# Tuning a minibinder against the protease homolog ARB_03949

The surface covered by this binder was largely helical: a hydrophobic stretch at the end of the target's chain, a neighbouring helix bearing arginines and other polar side chains, and a short loop. It belonged to probable neutral protease 2 homolog ARB_03949 from Arthroderma benhamiae. All structures and binding outcomes here were predicted by computation, and none was measured.

Target sequence: TKIVGGSCNQNTLRATQNALGNSARLAQAASRAASQNAAKFQEYFRTNDANAKQRVIARLNSVARESSSANGGSTTYYCSDTMGGCKPRVLAYTLPSRNLVVNCPIYYNLPPLTKQCHAQDQATTTLHEFTHNPAVASPHCQDYAYGYQQCISLPAAKAVQNADNYALFANGMFYSLFTIIF

Starting binder, 89 residues: NELDSGALLPPEEVAARVAEIREADRRGTDYDEAAVERFLRRLVNQGDFQAIAEVLIAVKRRKRRRGESREEADREVEALLMYLMNNPQ

Structure prediction before any mutation:
Amino acid sequence: TKIVGGSCNQNTLRATQNALGNSARLAQAASRAASQNAAKFQEYFRTNDANAKQRVIARLNSVARESSSANGGSTTYYCSDTMGGCKPRVLAYTLPSRNLVVNCPIYYNLPPLTKQCHAQDQATTTLHEFTHNPAVASPHCQDYAYGYQQCISLPAAKAVQNADNYALFANGMFYSLFTIIF
Amino acid sequence: NELDSGALLPPEEVAARVAEIREADRRGTDYDEAAVERFLRRLVNQGDFQAIAEVLIAVKRRKRRRGESREEADREVEALLMYLMNNPQ
Repeated sequence: TKIVGGSCNQNTLRATQNALGNSARLAQAASRAASQNAAKFQEYFRTNDANAKQRVIARLNSVARESSSANGGSTTYYCSDTMGGCKPRVLAYTLPSRNLVVNCPIYYNLPPLTKQCHAQDQATTTLHEFTHNPAVASPHCQDYAYGYQQCISLPAAKAVQNADNYALFANGMFYSLFTIIF
Repeated sequence: NELDSGALLPPEEVAARVAEIREADRRGTDYDEAAVERFLRRLVNQGDFQAIAEVLIAVKRRKRRRGESREEADREVEALLMYLMNNPQ
């Protein structure tokens, strides 16, 4: 991922770099969990079909590679809305045809990485956006639903193609780590 | 570090290192704290949450055996995990 430095100040650059690192680690952990925890996979993706599982694993692995590839990969990342696509409640957006991700102003009001289950943070928002980039996740995800309750109500075919199901799964696996330790 | 960032620990090496730490915990013997922290950094970088949990449970139990309260051990282990997640290198 190549950050457009001219779109960043010191604080937004640091936040975006940190989110890329955490997004990569969360995607790697989610990929492992998809292969190892059938119950959690079923909860978030609404199936344990082997083909669906392999597609989810492949996407999470590709997100992890893209998010960990400093100054490389296929994605151009803007810290600020130079393209004018932000709306009042939009955290970030992707232009799939251009392999672009843009953070909106309210993205920076999120915590970097939350311990709260089903809550939003900078890391899982960035992970969510990478699933929309066809150079990273092919075929790229859609936005059929947002939030835990709506996402787990999707039929499996849509859940596997829904960006927020990936972000919620990654968040859920990080939350589970805390519940196991504490 | 370019070599560390490019290489994953093999599953069998992870399992062996976790088993050593769990054995030391079971026996109540000490382990090399610096080596455990370096191992945790590798586990964080490769997203191995199950192995992280097993190691940190052992670290917490050792703190409790050494006289820390549950609350103190929890705070210190949580702070370590969040530090490693935000500073994995």

At the start, binder helices 3 and 4 lay against the target's Phe174, Leu177, Phe178, Ile180, Ile181 and Phe182, while the end of helix 2 and the following loop met target Arg32. Each round mutated the reference, meaning the best design so far, and was compared with it.

## Round 1: I57T

Ile57, in binder helix 3, rested against target Ile180. With threonine there, the design was predicted to bind worse and was set aside. Thr57 only grazed target Ile180 and Ile181, suggesting that a smaller, more polar side chain covered this hydrophobic patch poorly.

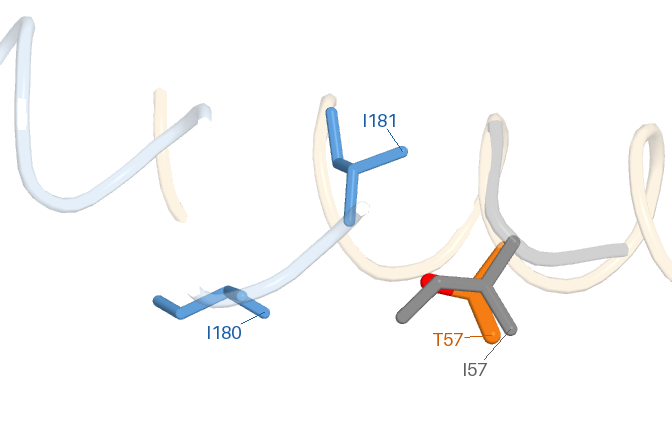
I57T beside target Ile180 and Ile181, with the old side chain gray, the new one orange and target residues blue. Each close-up shows one of several predicted models, with close polar atoms joined by dashes; the text counts only contacts that most of the models share.

## Round 2: I57F and L81Y

Aromatic rings replaced Ile57, next to target Ile180, and Leu81 of helix 4, which touched target Leu177 and Phe178. The pair was predicted to be severely damaging, and the binder could not be placed reliably. The rings may have crowded the interface, but neither was tested alone.

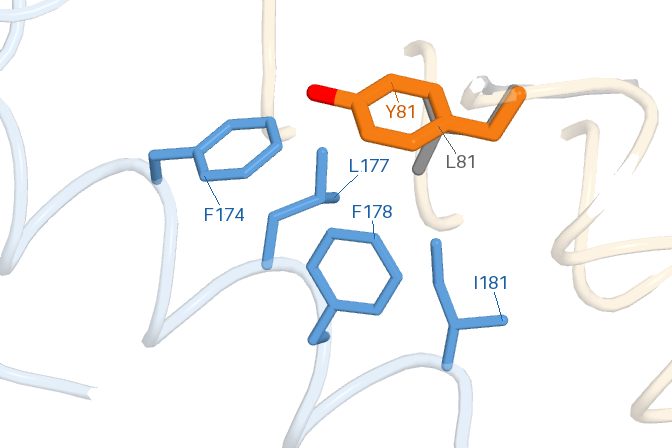
L81Y with target Phe174, Leu177, Phe178 and Ile181.

## Round 3: R17I and G47A

Arg17 in helix 1 had no lasting target contact, and loop residue Gly47 only brushed target Arg25, Gln28, Ala29 and Arg32. Predicted to bind slightly better, this design became the reference.

Ala47 settled against the first three and formed a backbone hydrogen bond to Arg32, although binder Asp48 lost its salt bridge to that arginine. The added methyl plausibly filled a small gap, but R17I may also have contributed.

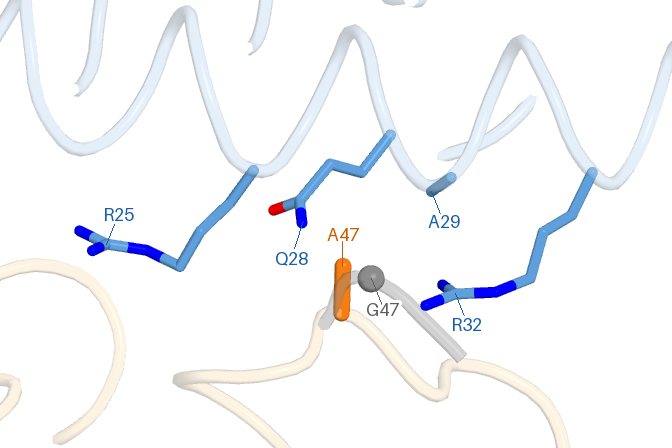
G47A with target Arg25, Gln28, Ala29 and Arg32.

## Round 4: M85F

Met85 in helix 4 touched target Leu113 and Phe174 and made a backbone hydrogen bond to Arg25. Phenylalanine was predicted to be advantageous and was carried forward.

Phe85 lay against all three residues and made a backbone hydrogen bond to target Asn22, which binder Asn86 no longer bonded. A broad, rigid ring probably covered this junction of helices and loop better than flexible methionine.

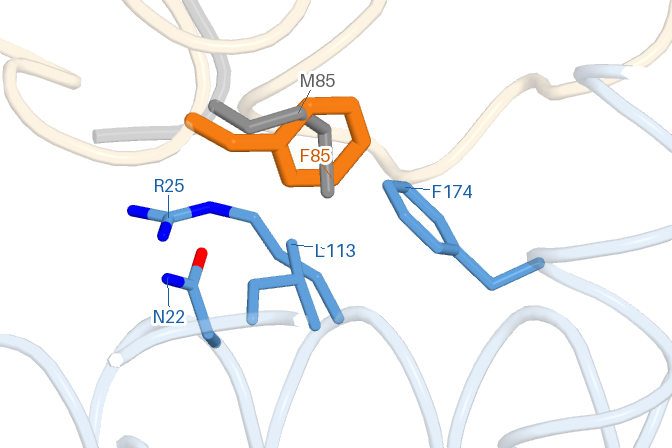
M85F with target Asn22, Arg25, Leu113 and Phe174.

## Round 5: M82V

From helix 4, Met82 reached target Leu113, Phe174 and Phe178. The valine variant was predicted to bind worse, so methionine stayed. Val82 kept only a glancing contact with Phe178. It was probably too short for the gap, and valine's branching near the backbone also tends to disfavor helices.

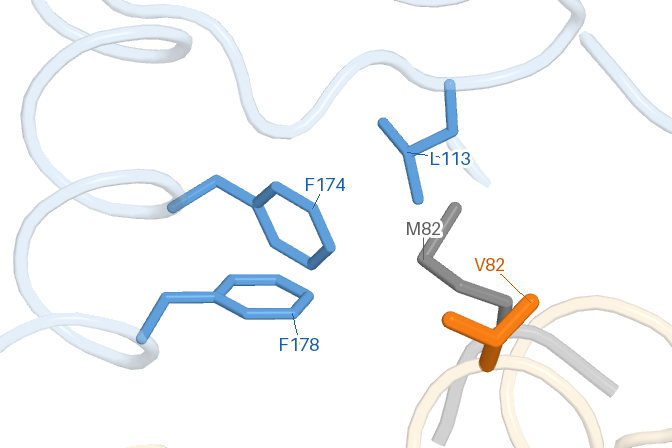
M82V with target Leu113, Phe174 and Phe178.

## Round 6: Q50E

Gln50 sat in helix 3 without a consistent target partner. Glutamate was predicted to be tolerated, with no real gain, and the reference stood. Glu50 found no partner either, which likely explained why the added charge mattered little.

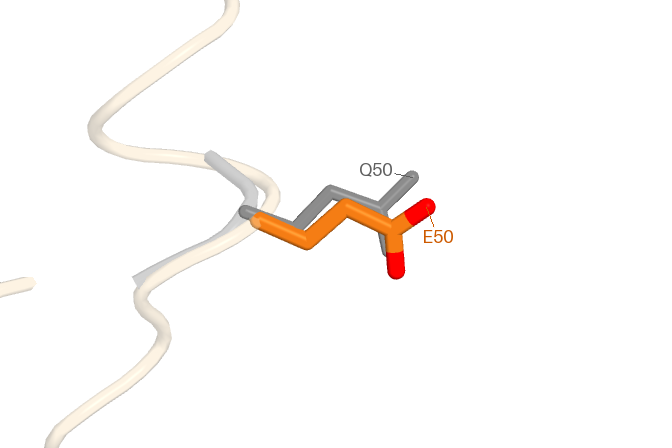
Q50E, with no target residue near enough to draw.

## Round 7: F49M, D74I and F85Y

Phe49 in helix 3 contacted target Ala29, Met173, Phe174 and Leu177. In helix 4, Asp74 touched target Phe182, and Phe85 met target Asn22, Arg25, Leu113 and Phe174. The triple mutant was predicted to bind far worse.

Met49 lacked the Leu177 contact, whereas Ile74 and Tyr85 kept their predecessors' partners. Losing the ring at position 49 was one plausible cause and burying tyrosine's hydroxyl another, but the effects could not be separated.

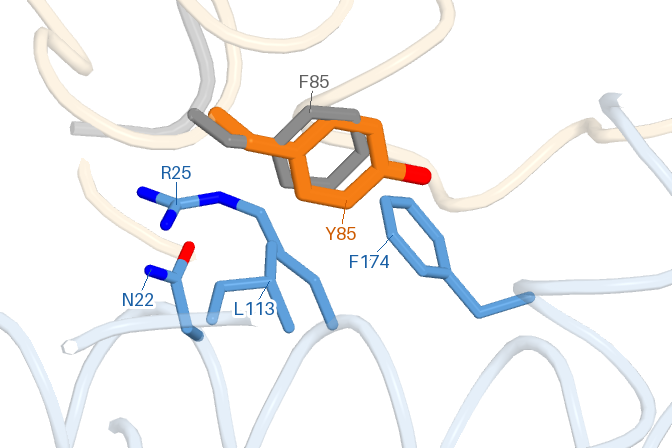
F85Y with target Asn22, Arg25, Leu113 and Phe174.

## Round 8: A47G and L56A

Ala47 lay against target Arg25 and Gln28 with a backbone hydrogen bond to Arg32, and Leu56 in helix 3 touched target Ile181. The combination was predicted to be slightly damaging and was dropped.

Ala56 still reached Ile181, but Gly47 retained only the hydrogen bond. This fitted round 3 in suggesting a modest benefit from the methyl at position 47.

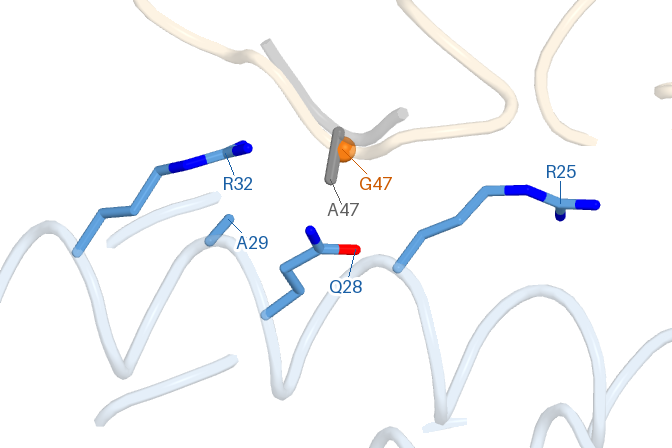
A47G with target Arg25, Gln28, Ala29 and Arg32.

## Round 9: E2D, T29E and L56A

Leu56, against target Ile181, was shortened again, now alongside two loop mutations. Glu2 had skimmed target Ser68, and Thr29 had no stable contact. This design was predicted to bind better and became the reference.

Neither Asp2 nor Glu29 engaged the target steadily, and Ala56 kept Ile181. Binder Lys60 gained contact with target Phe182, and binder Phe85 replaced Leu81 against target Leu177. The smaller residue may have let the helices settle differently, but the contacts did not clearly explain the gain.

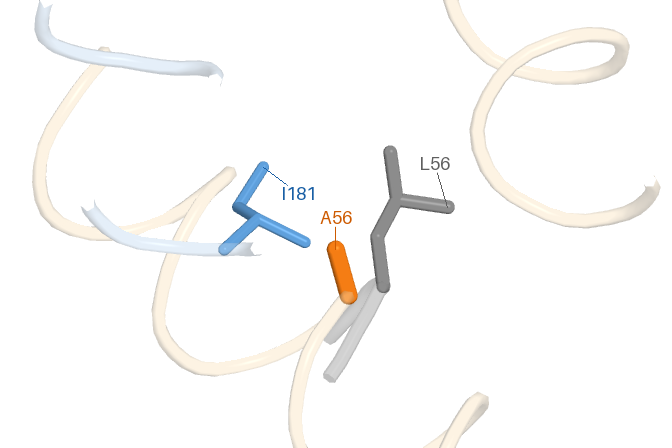
L56A beside target Ile181.

## Round 10: L8P and R27K

Neither Leu8, in a loop, nor Arg27, in helix 1, held a persistent target contact. Predicted binding was essentially unchanged, and the mutations were not kept. Both new residues also lacked steady partners, and contacts gained by binder Leu3 and Ala53 brought no evident benefit.

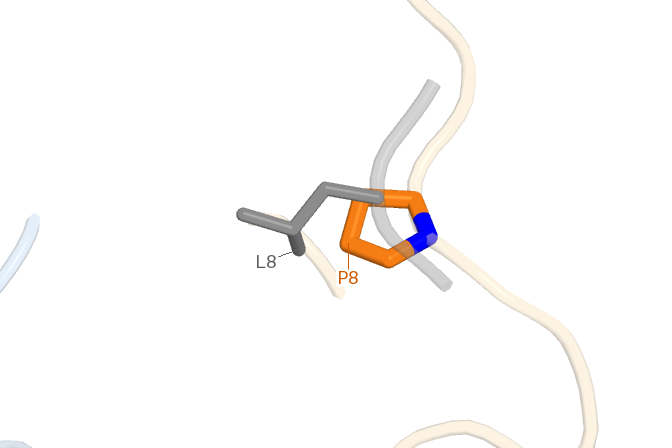
L8P, with no target residue within drawing range.

## Round 11: P88D

Pro88, in the binder's tail, leaned on target Arg25. Aspartate was predicted to be tolerated but did not displace the reference. Asp88 formed a salt bridge with Arg25, and new hydrogen bonds appeared nearby. Such polar contacts compete with water, which may explain the lack of net gain.

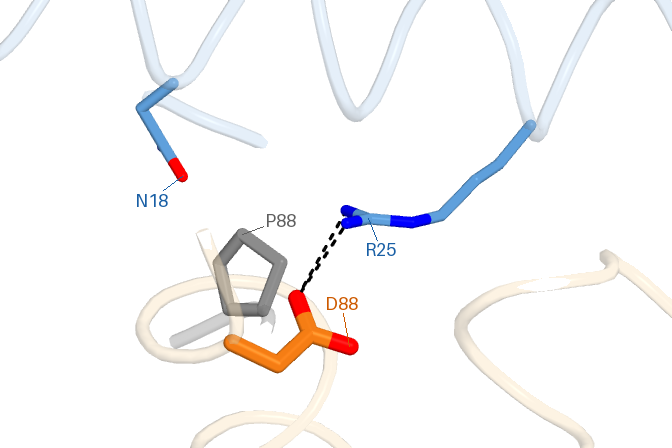
P88D with target Asn18 and Arg25.

## Round 12: Q46W, D48E and D74F

Gln46 in helix 2 made a backbone hydrogen bond to target Arg32, which loop residue Asp48 touched lightly, while Asp74 met target Phe182. Together the mutations were predicted to be highly damaging. No dependable bound arrangement emerged, so crowding by the new aromatic residues remained a guess.

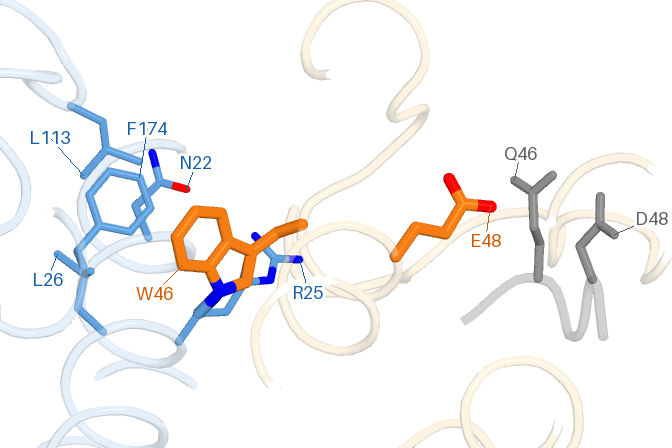
Q46W and D48E, with the old binder overlaid on the new pose, and target Asn22, Arg25, Leu26, Leu113 and Phe174.

## Round 13: R22E, K60R and E78Y

Binder Arg22 in helix 1 had no regular partner. Lys60 in helix 3 hydrogen-bonded to the backbone of target Ile181 and touched Phe182. Glu78 in helix 4 contacted target Lys115, Phe178 and Phe182, forming a salt bridge with the lysine. The variant was predicted to bind much worse.

Tyr78 kept its neighbours but lost the salt bridge, and Arg60 kept Phe182 but lost the hydrogen bond. Either loss could have mattered, as could the charge reversal in helix 1.

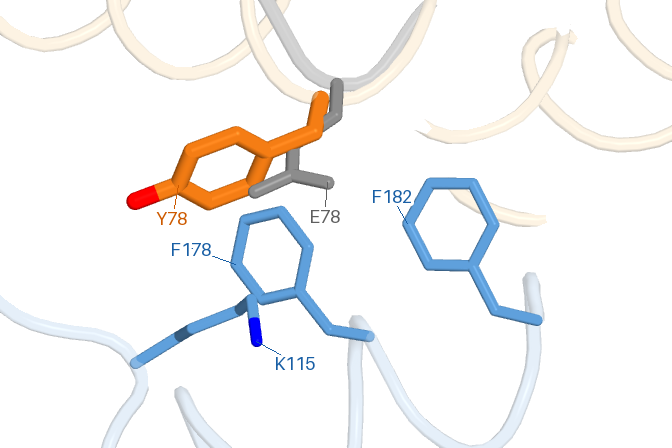
E78Y with target Lys115, Phe178 and Phe182.

## Round 14: V44L, I57L and K63P

Val44 in helix 2 grazed target Arg25. In helix 3, Ile57 now rested on target Ile181, and Lys63 had no firm contact. This set was predicted to be strongly damaging.

Leu44 lay against Arg25 and Leu57 retained Ile181, so the contacts offered little explanation. Pro63 did not engage the target but may have disrupted helix 3, since proline cannot donate a backbone hydrogen bond.

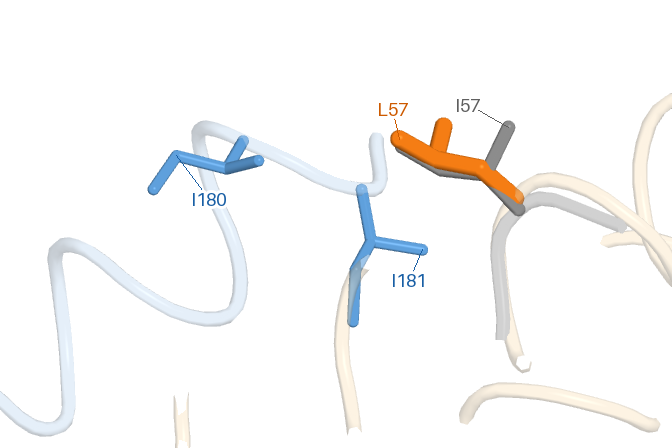
I57L with target Ile180 and Ile181.

## Round 15: N45G and I57M

Asn45 in helix 2 brushed target Arg25 and Gln28, and Ile57 contacted target Ile181. The design was predicted to bind about as well as the reference, which stayed. Gly45 skimmed Arg25, and Met57 reached both target Ile180 and Ile181. Unlike threonine, methionine apparently preserved enough hydrophobic coverage.

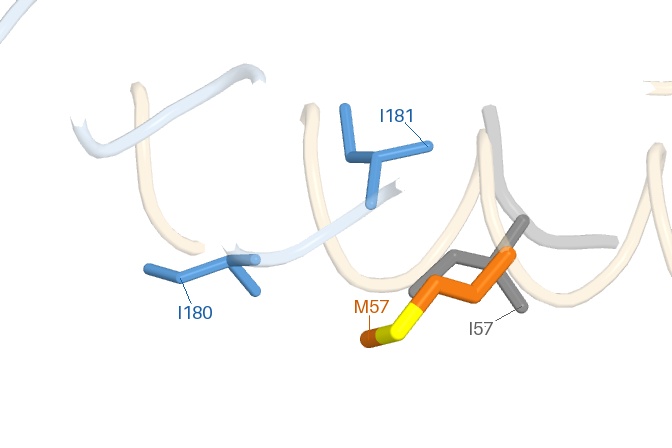
I57M with target Ile180 and Ile181.

## Round 16: K60L and M82W

Lys60 bonded to the backbone of target Ile181 and touched Phe182, while Met82 met target Phe174 and Phe178. The pair was predicted to be tolerated, without improvement, and was not adopted.

Leu60 lay against Ile181 and Phe182, and Trp82 spread over target Leu113, Thr114, Lys115 and Phe174. This packing, with a new hydrogen bond from binder Arg70 to the backbone of Phe182, may have offset the lost interactions.

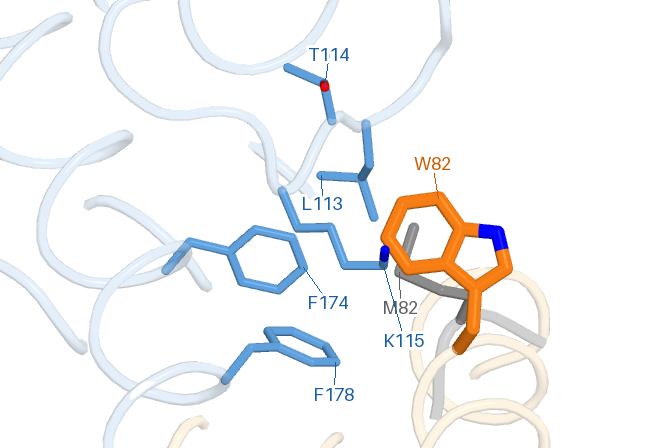
M82W with target Leu113, Thr114, Lys115, Phe174 and Phe178.

## Round 17: V44Y, A47Q and F85Y

Val44 lightly touched target Arg25, and Ala47 met target Arg25, Gln28 and Arg32. Phe85 covered target Leu113, Phe174 and Leu177, with backbone hydrogen bonds to Asn22 and Arg25. With all three enlarged, the design was predicted to bind far worse, and its placement was too uncertain to assign contacts. Excess bulk around target Arg25 was a possible cause.

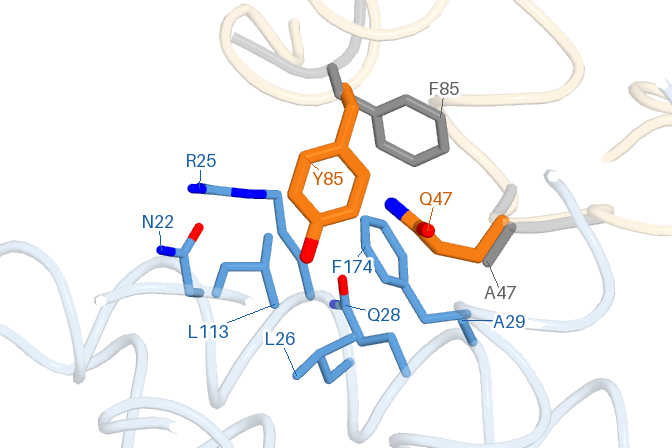
F85Y and A47Q, with the old binder overlaid on the new pose, and target Asn22, Arg25, Leu26, Gln28, Ala29, Leu113 and Phe174.

## The resulting design

The best design came from round 9 and carried E2D, R17I, T29E, G47A, L56A and M85F. It was predicted to bind far better than the start, with a confidently modelled interface.

Final sequence: NDLDSGALLPPEEVAAIVAEIREADRRGEDYDEAAVERFLRRLVNQADFQAIAEVAIAVKRRKRRRGESREEADREVEALLMYLFNNPQ

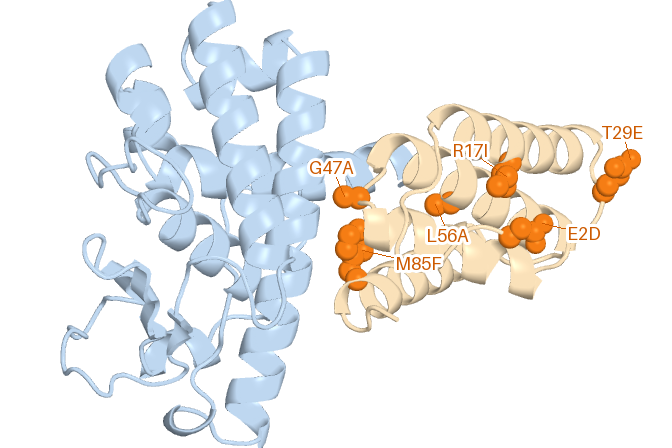
The final complex, with the target pale blue, the binder pale orange and side chains that differ from the start as orange spheres.

## What this target wants from a binder

The predictions favored hydrophobic coverage of the target's terminal stretch by binder Phe49, Ile52, Ile57, Val77, Leu81, Met82 and Phe85. Single mutations gave the clearest preferences: phenylalanine over methionine at 85, methionine over valine at 82, and isoleucine over threonine at 57. In combinations, Met57 and Trp82 were tolerated, and alanine sufficed at 47 and 56.

Around that core, the favored design paired Glu78 with target Lys115 and made backbone hydrogen bonds from Gln46 and Ala47 to target Arg32. The hydrogen bond from binder Lys60 appeared replaceable, and an extra salt bridge to target Arg25 added no clear benefit.

The predictions argued against short side chains at binder positions 57 and 82. Less certainly, because these mutations came in groups, they also disfavored replacing Phe49 or Glu78, tyrosine at 81 or 85, large hydrophobic residues at 74, added bulk at 44, 46 and 47, and proline within helix 3.